Engineer: A tryptophan sits on one strand of our target, the putative virulence associated protein VapA from Xenorhabdus. The binder is a nanobody, numbered sequentially along its chain.

Target: MIDAINENEIKVQALKVFSKEMQGKLEQNKLDEIYKKFLLGEKGYAYKSRPYITSYVFYTHVELAVSNGFIFIGHGNVVDSPGSGSYWGKLYAKDFDKLRANTDSFWYISDLTSGIFLFFDLNSTLLANFVGFGISSVLSSGTGYGSWSSVH

Starting nanobody: QVQLVESGGGLVQAGGSLRLSCAASGFTSSIDATRWYRQAPGKEREWVAAINSSNGETYYADSVKGRFTISRDNAKNTVYLQMNSLKPEDTAVYYCNVLGETDDDPYTEYWGQGTQVTVSA

Here is the predicted structure of the unmutated complex.
Amino acid sequence: MIDAINENEIKVQALKVFSKEMQGKLEQNKLDEIYKKFLLGEKGYAYKSRPYITSYVFYTHVELAVSNGFIFIGHGNVVDSPGSGSYWGKLYAKDFDKLRANTDSFWYISDLTSGIFLFFDLNSTLLANFVGFGISSVLSSGTGYGSWSSVH
Amino acid sequence: QVQLVESGGGLVQAGGSLRLSCAASGFTSSIDATRWYRQAPGKEREWVAAINSSNGETYYADSVKGRFTISRDNAKNTVYLQMNSLKPEDTAVYYCNVLGETDDDPYTEYWGQGTQVTVSA
């Protein structure tokens, strides 16, 4: 078996990008809180999830389906190039009802083989995170807004 | 137990063709995605191609676009990499990588042991 990049290494690299992008946009104590929750905090319940990302010239569309019958639909503003990608992994949330009720914004990082999505409330409190592997021609990171709904 | 069996490697002259196969077994549900990587001696492993089994989308590295084609036979749980117009720089061990579920660890990646492709000038 060939060694693969472990999940913690992917998370650390994602947070370096996040910190750089949020410099001057979030207070340092909020950034520290997010780091503690994402890297060190209890993960909460794991839900199977299949994000799909589509990048257009001036915005990105995100769909993140969860095995419990809910889907997140989100849009971001800035993209380097058009493309698409799919990921398979786990959404970690301590309280899914709180997540679906309070989600305001998200941040993502997408590369050829892995993806991370962070979900925030109006106060930039981390509500949930997705970590997974997949396939994407969208090599970017960014922020956006969105909400959860039921998929019947 | 998960098993990935690559086959189809070998020695071929430049300009020739090979078809690699990756047969997968031991997963508790259908495979979500299959990816091909390659590693030449003294170089880092690089991604080559991928197929999303859920929607059928295919993806290729720039170095192989137009020459390689990935496809899937759903009935056999097997993925193929058709390699045409082979060049000496395609010489490498080719690895199959599968995203799938087992009883122990849902949504992780699994690797095959690799198959050698050698392209002579």
């Amino acid at each position: 078996m060939i060694d693969a990049i472990n999940e913690n290494e992917i998370k650390v690299q994602a947070l370096k990008v996040f910190s750089k992008e949020m410099q001057g946009k979030l207070e340092q104590n909020k950034l520290d809180e997010i780091y503690k929750k994402f890297l060190l905090g209890e993960k909460g319940y794991a839900y199977k999830s299949r994000p799909y990302i589509t990048s257009y010239v001036f915005y990105t569309h995100v769909e993140l389906a969860v095995s419990n019958g809910f889907i997140f639909i989100g849009h971001g503003n800035v993209v380097d190039s058009p493309g698409s990608g799919s990921y398979w992994g786990k959404l970690y949330a301590k309280d899914f009802d709180k997540l679906r009720a309070n989600t305001d914004s998200f941040w993502y990082i997408s590369d050829l083989t892995s993806g991370i999505f962070l979900f925030f409330d109006l106060n930039s409190t981390l509500l949930a995170n997705f970590v997974g592997f997949g396939i994407s021609s969208v090599l970017s990171s960014g922020t956006g807004y969105g909400s959860w709904s039921s998929v019947h | 137990q998960v098993q990935l069996v690559e086959s189809g490697g070998g020695l071929v002259q430049a300009g020739g063709s090979l078809r690699l196969s990756c047969a997968a077994s031991g997963f508790t549900s259908s495979i979500d995605a299959t990816r091909w990587y390659r590693q030449a001696p003294g170089k880092e492993r690089e991604w080559v191609a991928a197929i999303n089994s859920s929607n059928g989308e295919t993806y290729y590295a720039d170095s192989v676009k137009g020459r390689f084609t990935i496809s899937r036979d759903n009935a056999k749980n097997t993925v193929y990499l058709q390699m045409n117009s082979l060049k000496p720089e395609d010489t490498a061990v080719y690895y199959c990588n599968v995203l799938g579920e087992t009883d122990d660890d849902p949504y992780t990646e699994y690797w095959g042991q690799g198959t050698q492709v050698t392209v002579s000038a």

Analyst: The structures here are computed rather than measured, so every effect on binding is a prediction too. The starting nanobody has no reliable placement on VapA.

Engineer: What does L99I in CDR3 do?

Analyst: It is predicted to be helpful, and the variant becomes the parent, the design that further substitutions build on. The nanobody now settles with I99 against target W88, F133 and G134. Isoleucine branches closer to the backbone than leucine, which may suit this aromatic patch.

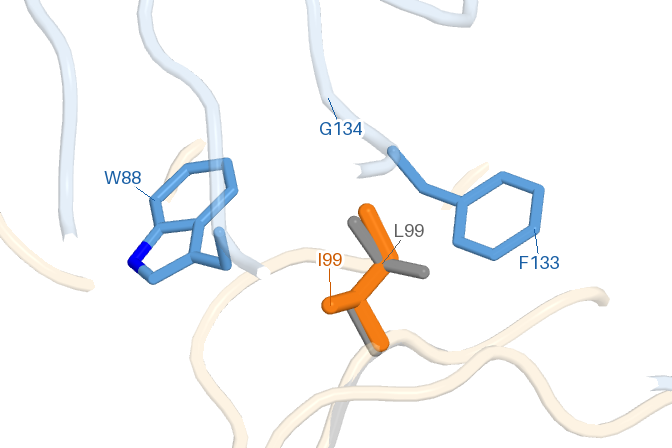
L99I, with the old side chain in gray, the new one in orange and target W88, F133 and G134 in blue. Dashes in these pictures mark polar contacts in a single prediction; some don't hold up in repeat predictions, and the text doesn't count them.

Engineer: And R35T+I99V?

Analyst: Predicted affinity decreases sharply, so the parent stays. Its R35, in CDR1, hydrogen-bonds to the target backbone at T113 and G134, while I99 rests on the aromatic patch. With both side chains shortened, no dependable binding mode remains, and either change could be responsible.

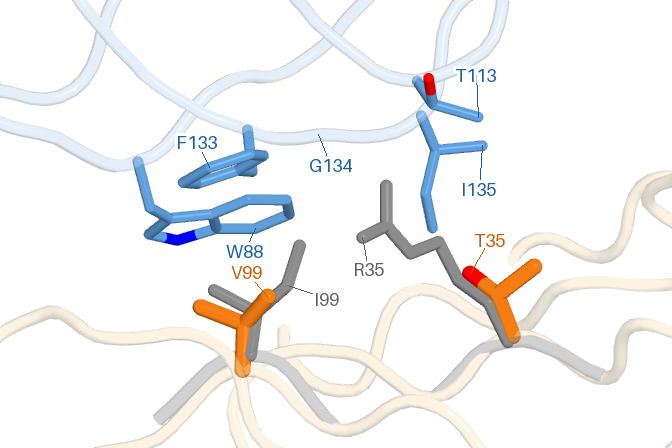
R35T+I99V laid onto the parent's pose, with target W88, T113, F133, G134 and I135.

Engineer: How about N52I+E101F?

Analyst: The pair is predicted to be strongly deleterious and is dropped. In the parent, N52 in CDR2 lies against target W88, and E101 in CDR3 forms a salt bridge with target K48. The variant has no clear placement. Phenylalanine cannot make that bridge, but its effect can't be separated from the isoleucine's.

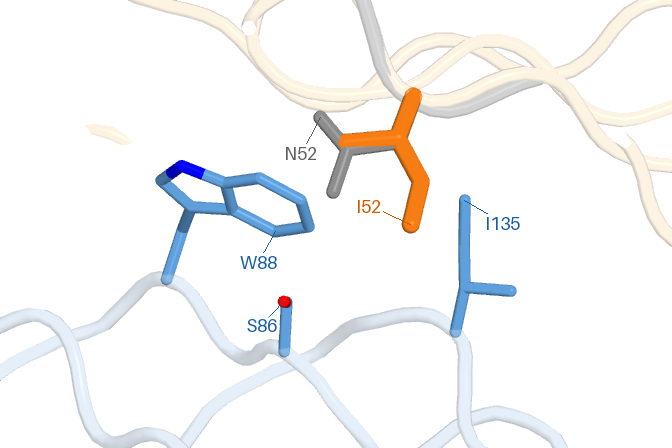
N52I laid onto the parent's pose, with target S86, W88 and I135.

Engineer: What comes of S54I+D105H?

Analyst: It is predicted to be harmful, and the parent stands. S54 in CDR2 only grazes target W88, whereas D105 in CDR3 pairs with target K90. Removing that negative charge may be why the placement becomes uncertain, though the bulkier residue at 54 could also contribute.

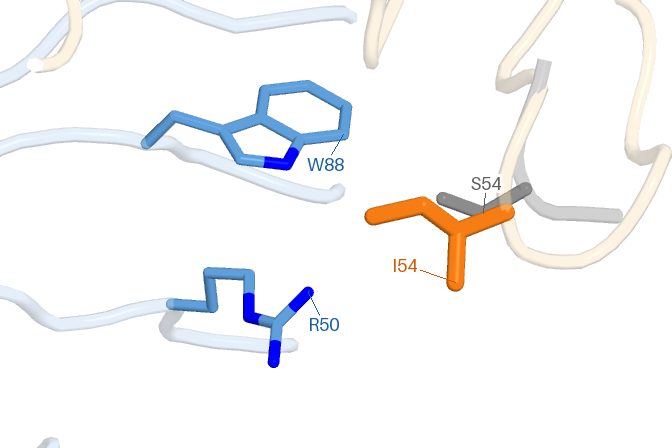
S54I with target R50 and W88.

Engineer: And Y107L alone?

Analyst: Predicted affinity decreases, so tyrosine stays. This CDR3 residue spans target K48, R50, W88 and G89, and with leucine the nanobody finds no settled position. A broad, flat ring probably covers this surface in a way that leucine cannot.

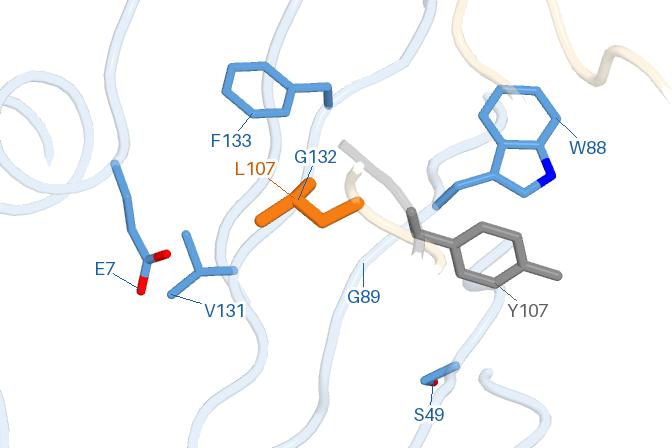
Y107L with target E7, S49, W88, G89 and F133.

Engineer: What about N52D+E109S?

Analyst: Predicted affinity increases greatly, making this the new parent. D52 still lies against target W88, and adds a hydrogen bond to it and a salt bridge with target R50. In CDR3, S109 keeps the contact with target F133 and gains a backbone-to-backbone hydrogen bond with target I5.

The nanobody also shifts. Its L4 reaches target I2 and its Y37 reaches target L112, while its A33 leaves target I135. Binder D32 gives up a hydrogen bond to target W88 and replaces E101 as the partner of target K48. An acid beside the arginine and a small residue beside the strand both make sense, but this round isolates neither.

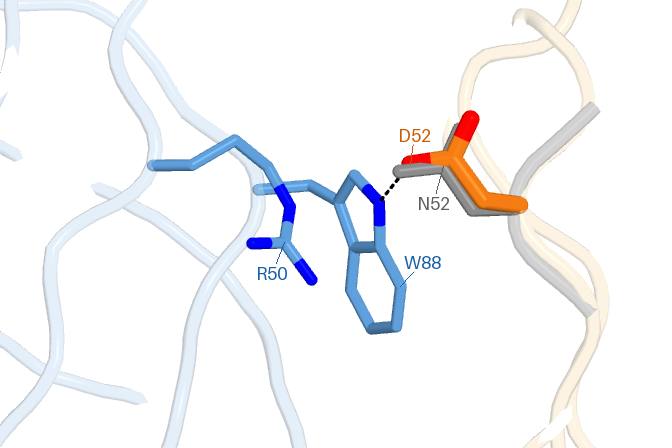
N52D with target R50 and W88, the old binder laid onto the new pose.

Engineer: What happens with S109Q?

Analyst: It is predicted to be very harmful, so serine is kept. Glutamine preserves both contacts and even adds a hydrogen bond to target T113. However, binder P106, Y107 and T108 lose their packing against target N6, E7 and A4, respectively. The longer side chain may gain its bond at the cost of the neighboring loop's fit.

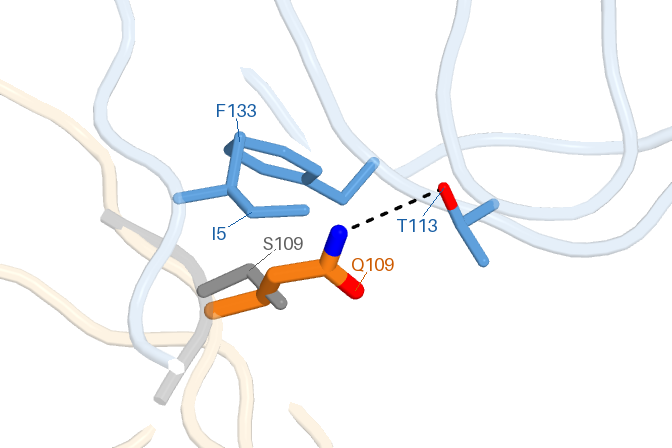
S109Q with target I5, T113 and F133.

Engineer: And R35N?

Analyst: Predicted affinity decreases steeply, and the parent is unchanged. Arginine hydrogen-bonds to the backbone of target T113 and G134, but asparagine merely brushes G134 and I135. The nanobody moves, gaining contacts with target K48 and I5 but losing its D32 salt bridge, its Y37 hydrogen bond to target G134 and its W47 packing on target I135. The new contacts apparently don't make up for these losses.

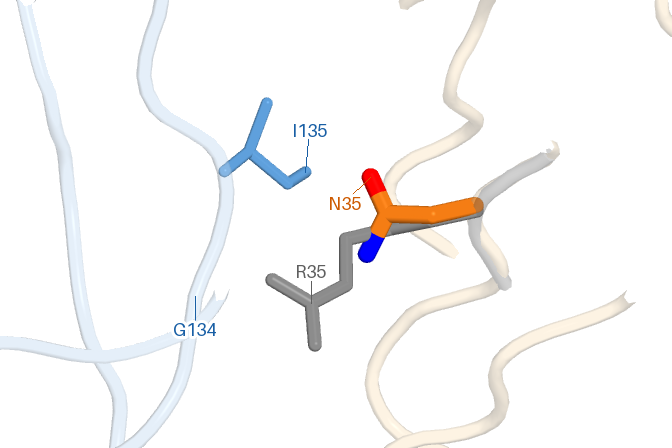
R35N with target G134 and I135, the old binder laid onto the new pose.

Engineer: How does A50L+Y107N fare?

Analyst: It is predicted to be highly deleterious and is set aside. Leucine at binder position 50 meets target W88 and I135 more fully than alanine does. But N107 hardly reaches target E7, where tyrosine has a backbone hydrogen bond and packs across E7, W88, G89, K90 and F133. Binder Y37, D52 and Y59 lose contacts too. The missing ring is a likely cause, given Y107L, though crowding by L50 is possible.

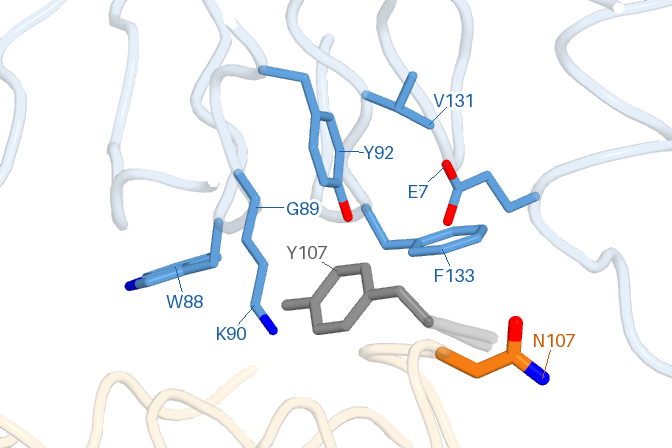
Y107N with target E7, W88, G89, K90 and F133.

Engineer: What does Y59L in CDR2 do?

Analyst: Predicted affinity decreases substantially, so it isn't kept. Tyrosine touches target W88 and I135, while leucine lies along I135, S136 and S137 in a shifted complex. Binder E101 and D105 gain salt bridges, but D32 loses its own, and Y37 loses its hold on target L112 and G134. Leucine seems to support a less favorable seating.

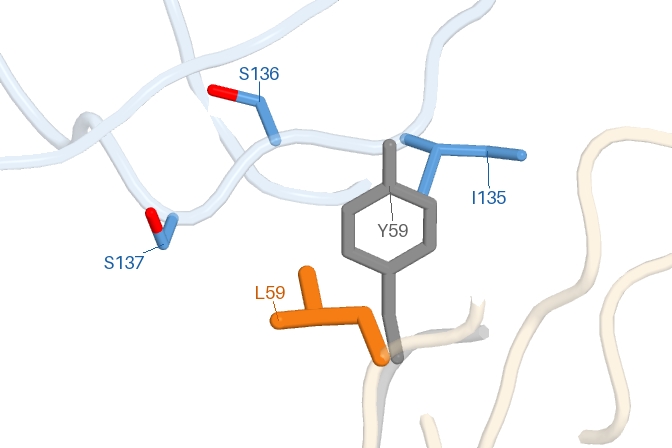
Y59L with target I135, S136 and S137, the old binder laid onto the new pose.

Engineer: And D32S+P106F?

Analyst: This pair is predicted to be harmful, leaving the parent in place. S32 still touches target W88 but has no salt bridge to K48. P106 rests on target N6 and E7, whereas F106 goes to A46, K48 and K90. As the nanobody shifts, its E101 pairs with target K48, and its L4 and Y37 lose contacts. The large ring may be steering CDR3 elsewhere.

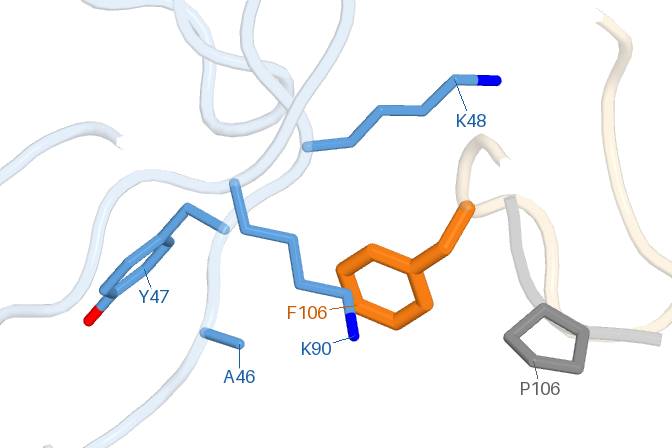
P106F with target A46, Y47, K48 and K90, the old binder laid onto the new pose.

Engineer: What about D32I+P106A's neighbors in the loop, I99L+S109E?

Analyst: Restoring those two starting residues is predicted to be severely deleterious, and neither is kept. In the parent, I99 and S109 both touch target F133, and S109 bonds to the backbone of target I5. The variant has no reliable placement, which agrees with the earlier single substitutions favoring isoleucine at 99 and a short side chain at 109.

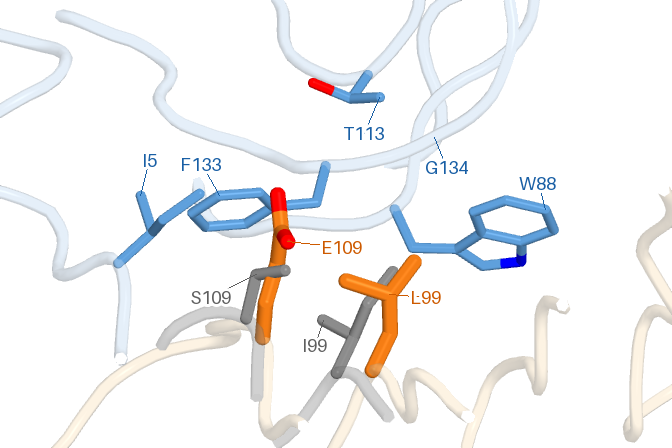
I99L+S109E with target I5, W88, T113, F133 and G134.

Engineer: How about T108F+Y110M?

Analyst: Predicted affinity decreases markedly, so the parent remains. T108 lies along target A4, I5 and N6, whereas F108 only skims F133. M110 keeps tyrosine's contact with target I2 but not A4. Binder L4 also leaves target I2, and Y107 loses its backbone bond and packing with target E7. Together, the changes appear to peel CDR3 off the target's N-terminal strand.

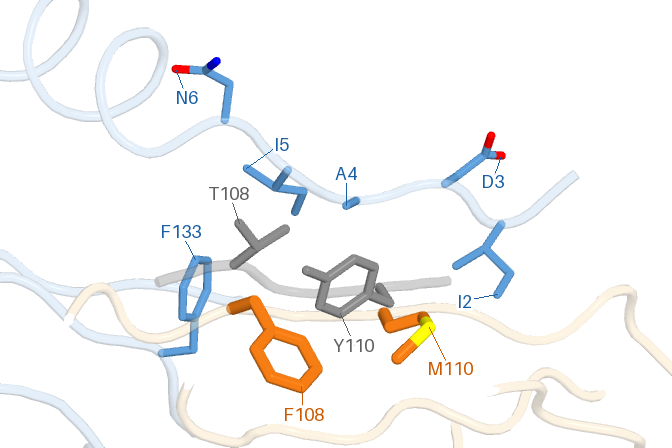
T108F+Y110M with target I2, D3, A4, I5, N6 and F133.

Engineer: And D32I+P106A?

Analyst: It is predicted to be beneficial and becomes the parent. I32 keeps the packing on target W88 without the K48 salt bridge, and A106 touches target E7 but no longer N6. Binder D105 gains a backbone hydrogen bond to target K90. Y107 trades its earlier contacts with target E7 for a different backbone hydrogen bond, and T108 leaves target A4. Isoleucine may suit the tryptophan, or alanine may let the loop adjust. Either way, that salt bridge looks dispensable.

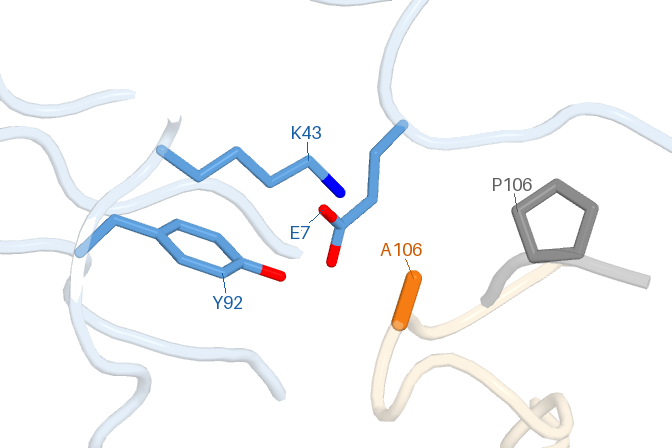
P106A with target E7, K43 and Y92, the old binder laid onto the new pose.

Engineer: What does Y59L+D104E do?

Analyst: It is predicted to be very harmful and is discarded. Here L59 keeps target W88 but loses I135, and binder R35, Y37 and I99 each lose a contact. Neither acid at 104 touches the target consistently, so suspicion falls on the leucine, which also fares poorly alone.

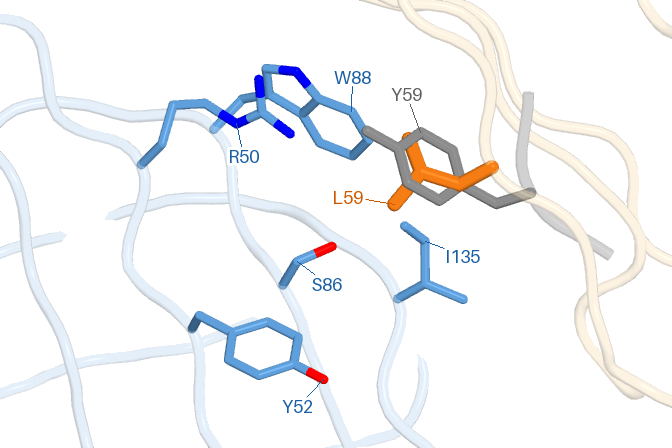
Y59L with target R50, Y52, S86, W88 and I135.

Engineer: And R35P+Y59E?

Analyst: Predicted affinity increases, and both are carried forward. P35 keeps arginine's packing on target I135 but not its hydrogen bonds to T113 and G134. E59 leaves target W88, stays against I135 and forms a salt bridge with R50. Binder W47 gains target L112 and S136, while Y37 loses a hydrogen bond to the L112 backbone. The new charge pair and packing may outweigh the lost bonds, although neither substitution is seen alone.

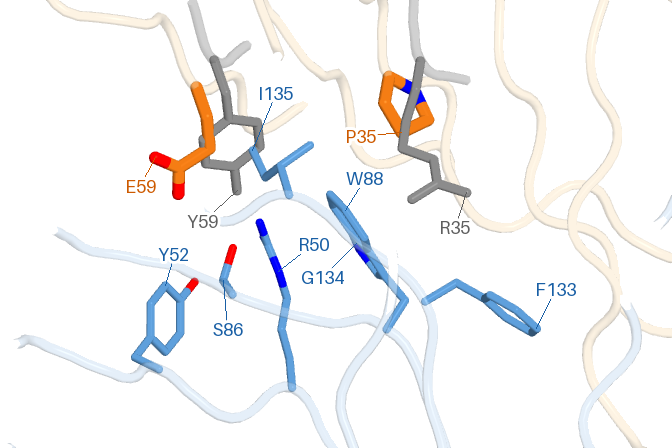
R35P+Y59E with target R50, W88, F133, G134 and I135.

Engineer: Which design is best overall?

Analyst: This last parent, carrying D32I+R35P+N52D+Y59E+L99I+P106A+E109S. Its predicted affinity is far above that of the start, and its interface is modeled with confidence.

Final nanobody: QVQLVESGGGLVQAGGSLRLSCAASGFTSSIIATPWYRQAPGKEREWVAAIDSSNGETEYADSVKGRFTISRDNAKNTVYLQMNSLKPEDTAVYYCNVIGETDDDAYTSYWGQGTQVTVSA

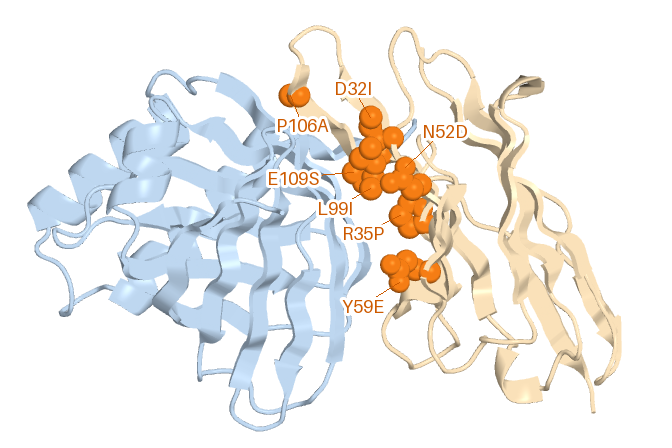
The whole final complex, with the target in pale blue, the binder in pale orange and side chains that differ from the start as orange spheres.

Engineer: So what does VapA want from a binder?

Analyst: The predictions favor covering target W88 and F133 with isoleucine at binder position 99 and tyrosine at 107, with I32 also against the tryptophan. They favor acids around target R50, supplied by binder D52, E57 and E59, while E101 pairs with target K90.

They also favor a CDR3 that follows the target's N-terminal strand, with small residues at 106 and 109, T108 and Y110 retained, and backbone hydrogen bonds from binder 107, 109 and 111. Framework Y37, R45 and W47 cover target L112.

They disfavor removing the ring at 107, lengthening 109, or placing leucine at 59 or 99 or asparagine at 35. Phenylalanine at 101, 106 or 108 is suspect, though seen only in paired substitutions. In these models, a new contact is worth little if it unseats its neighbors.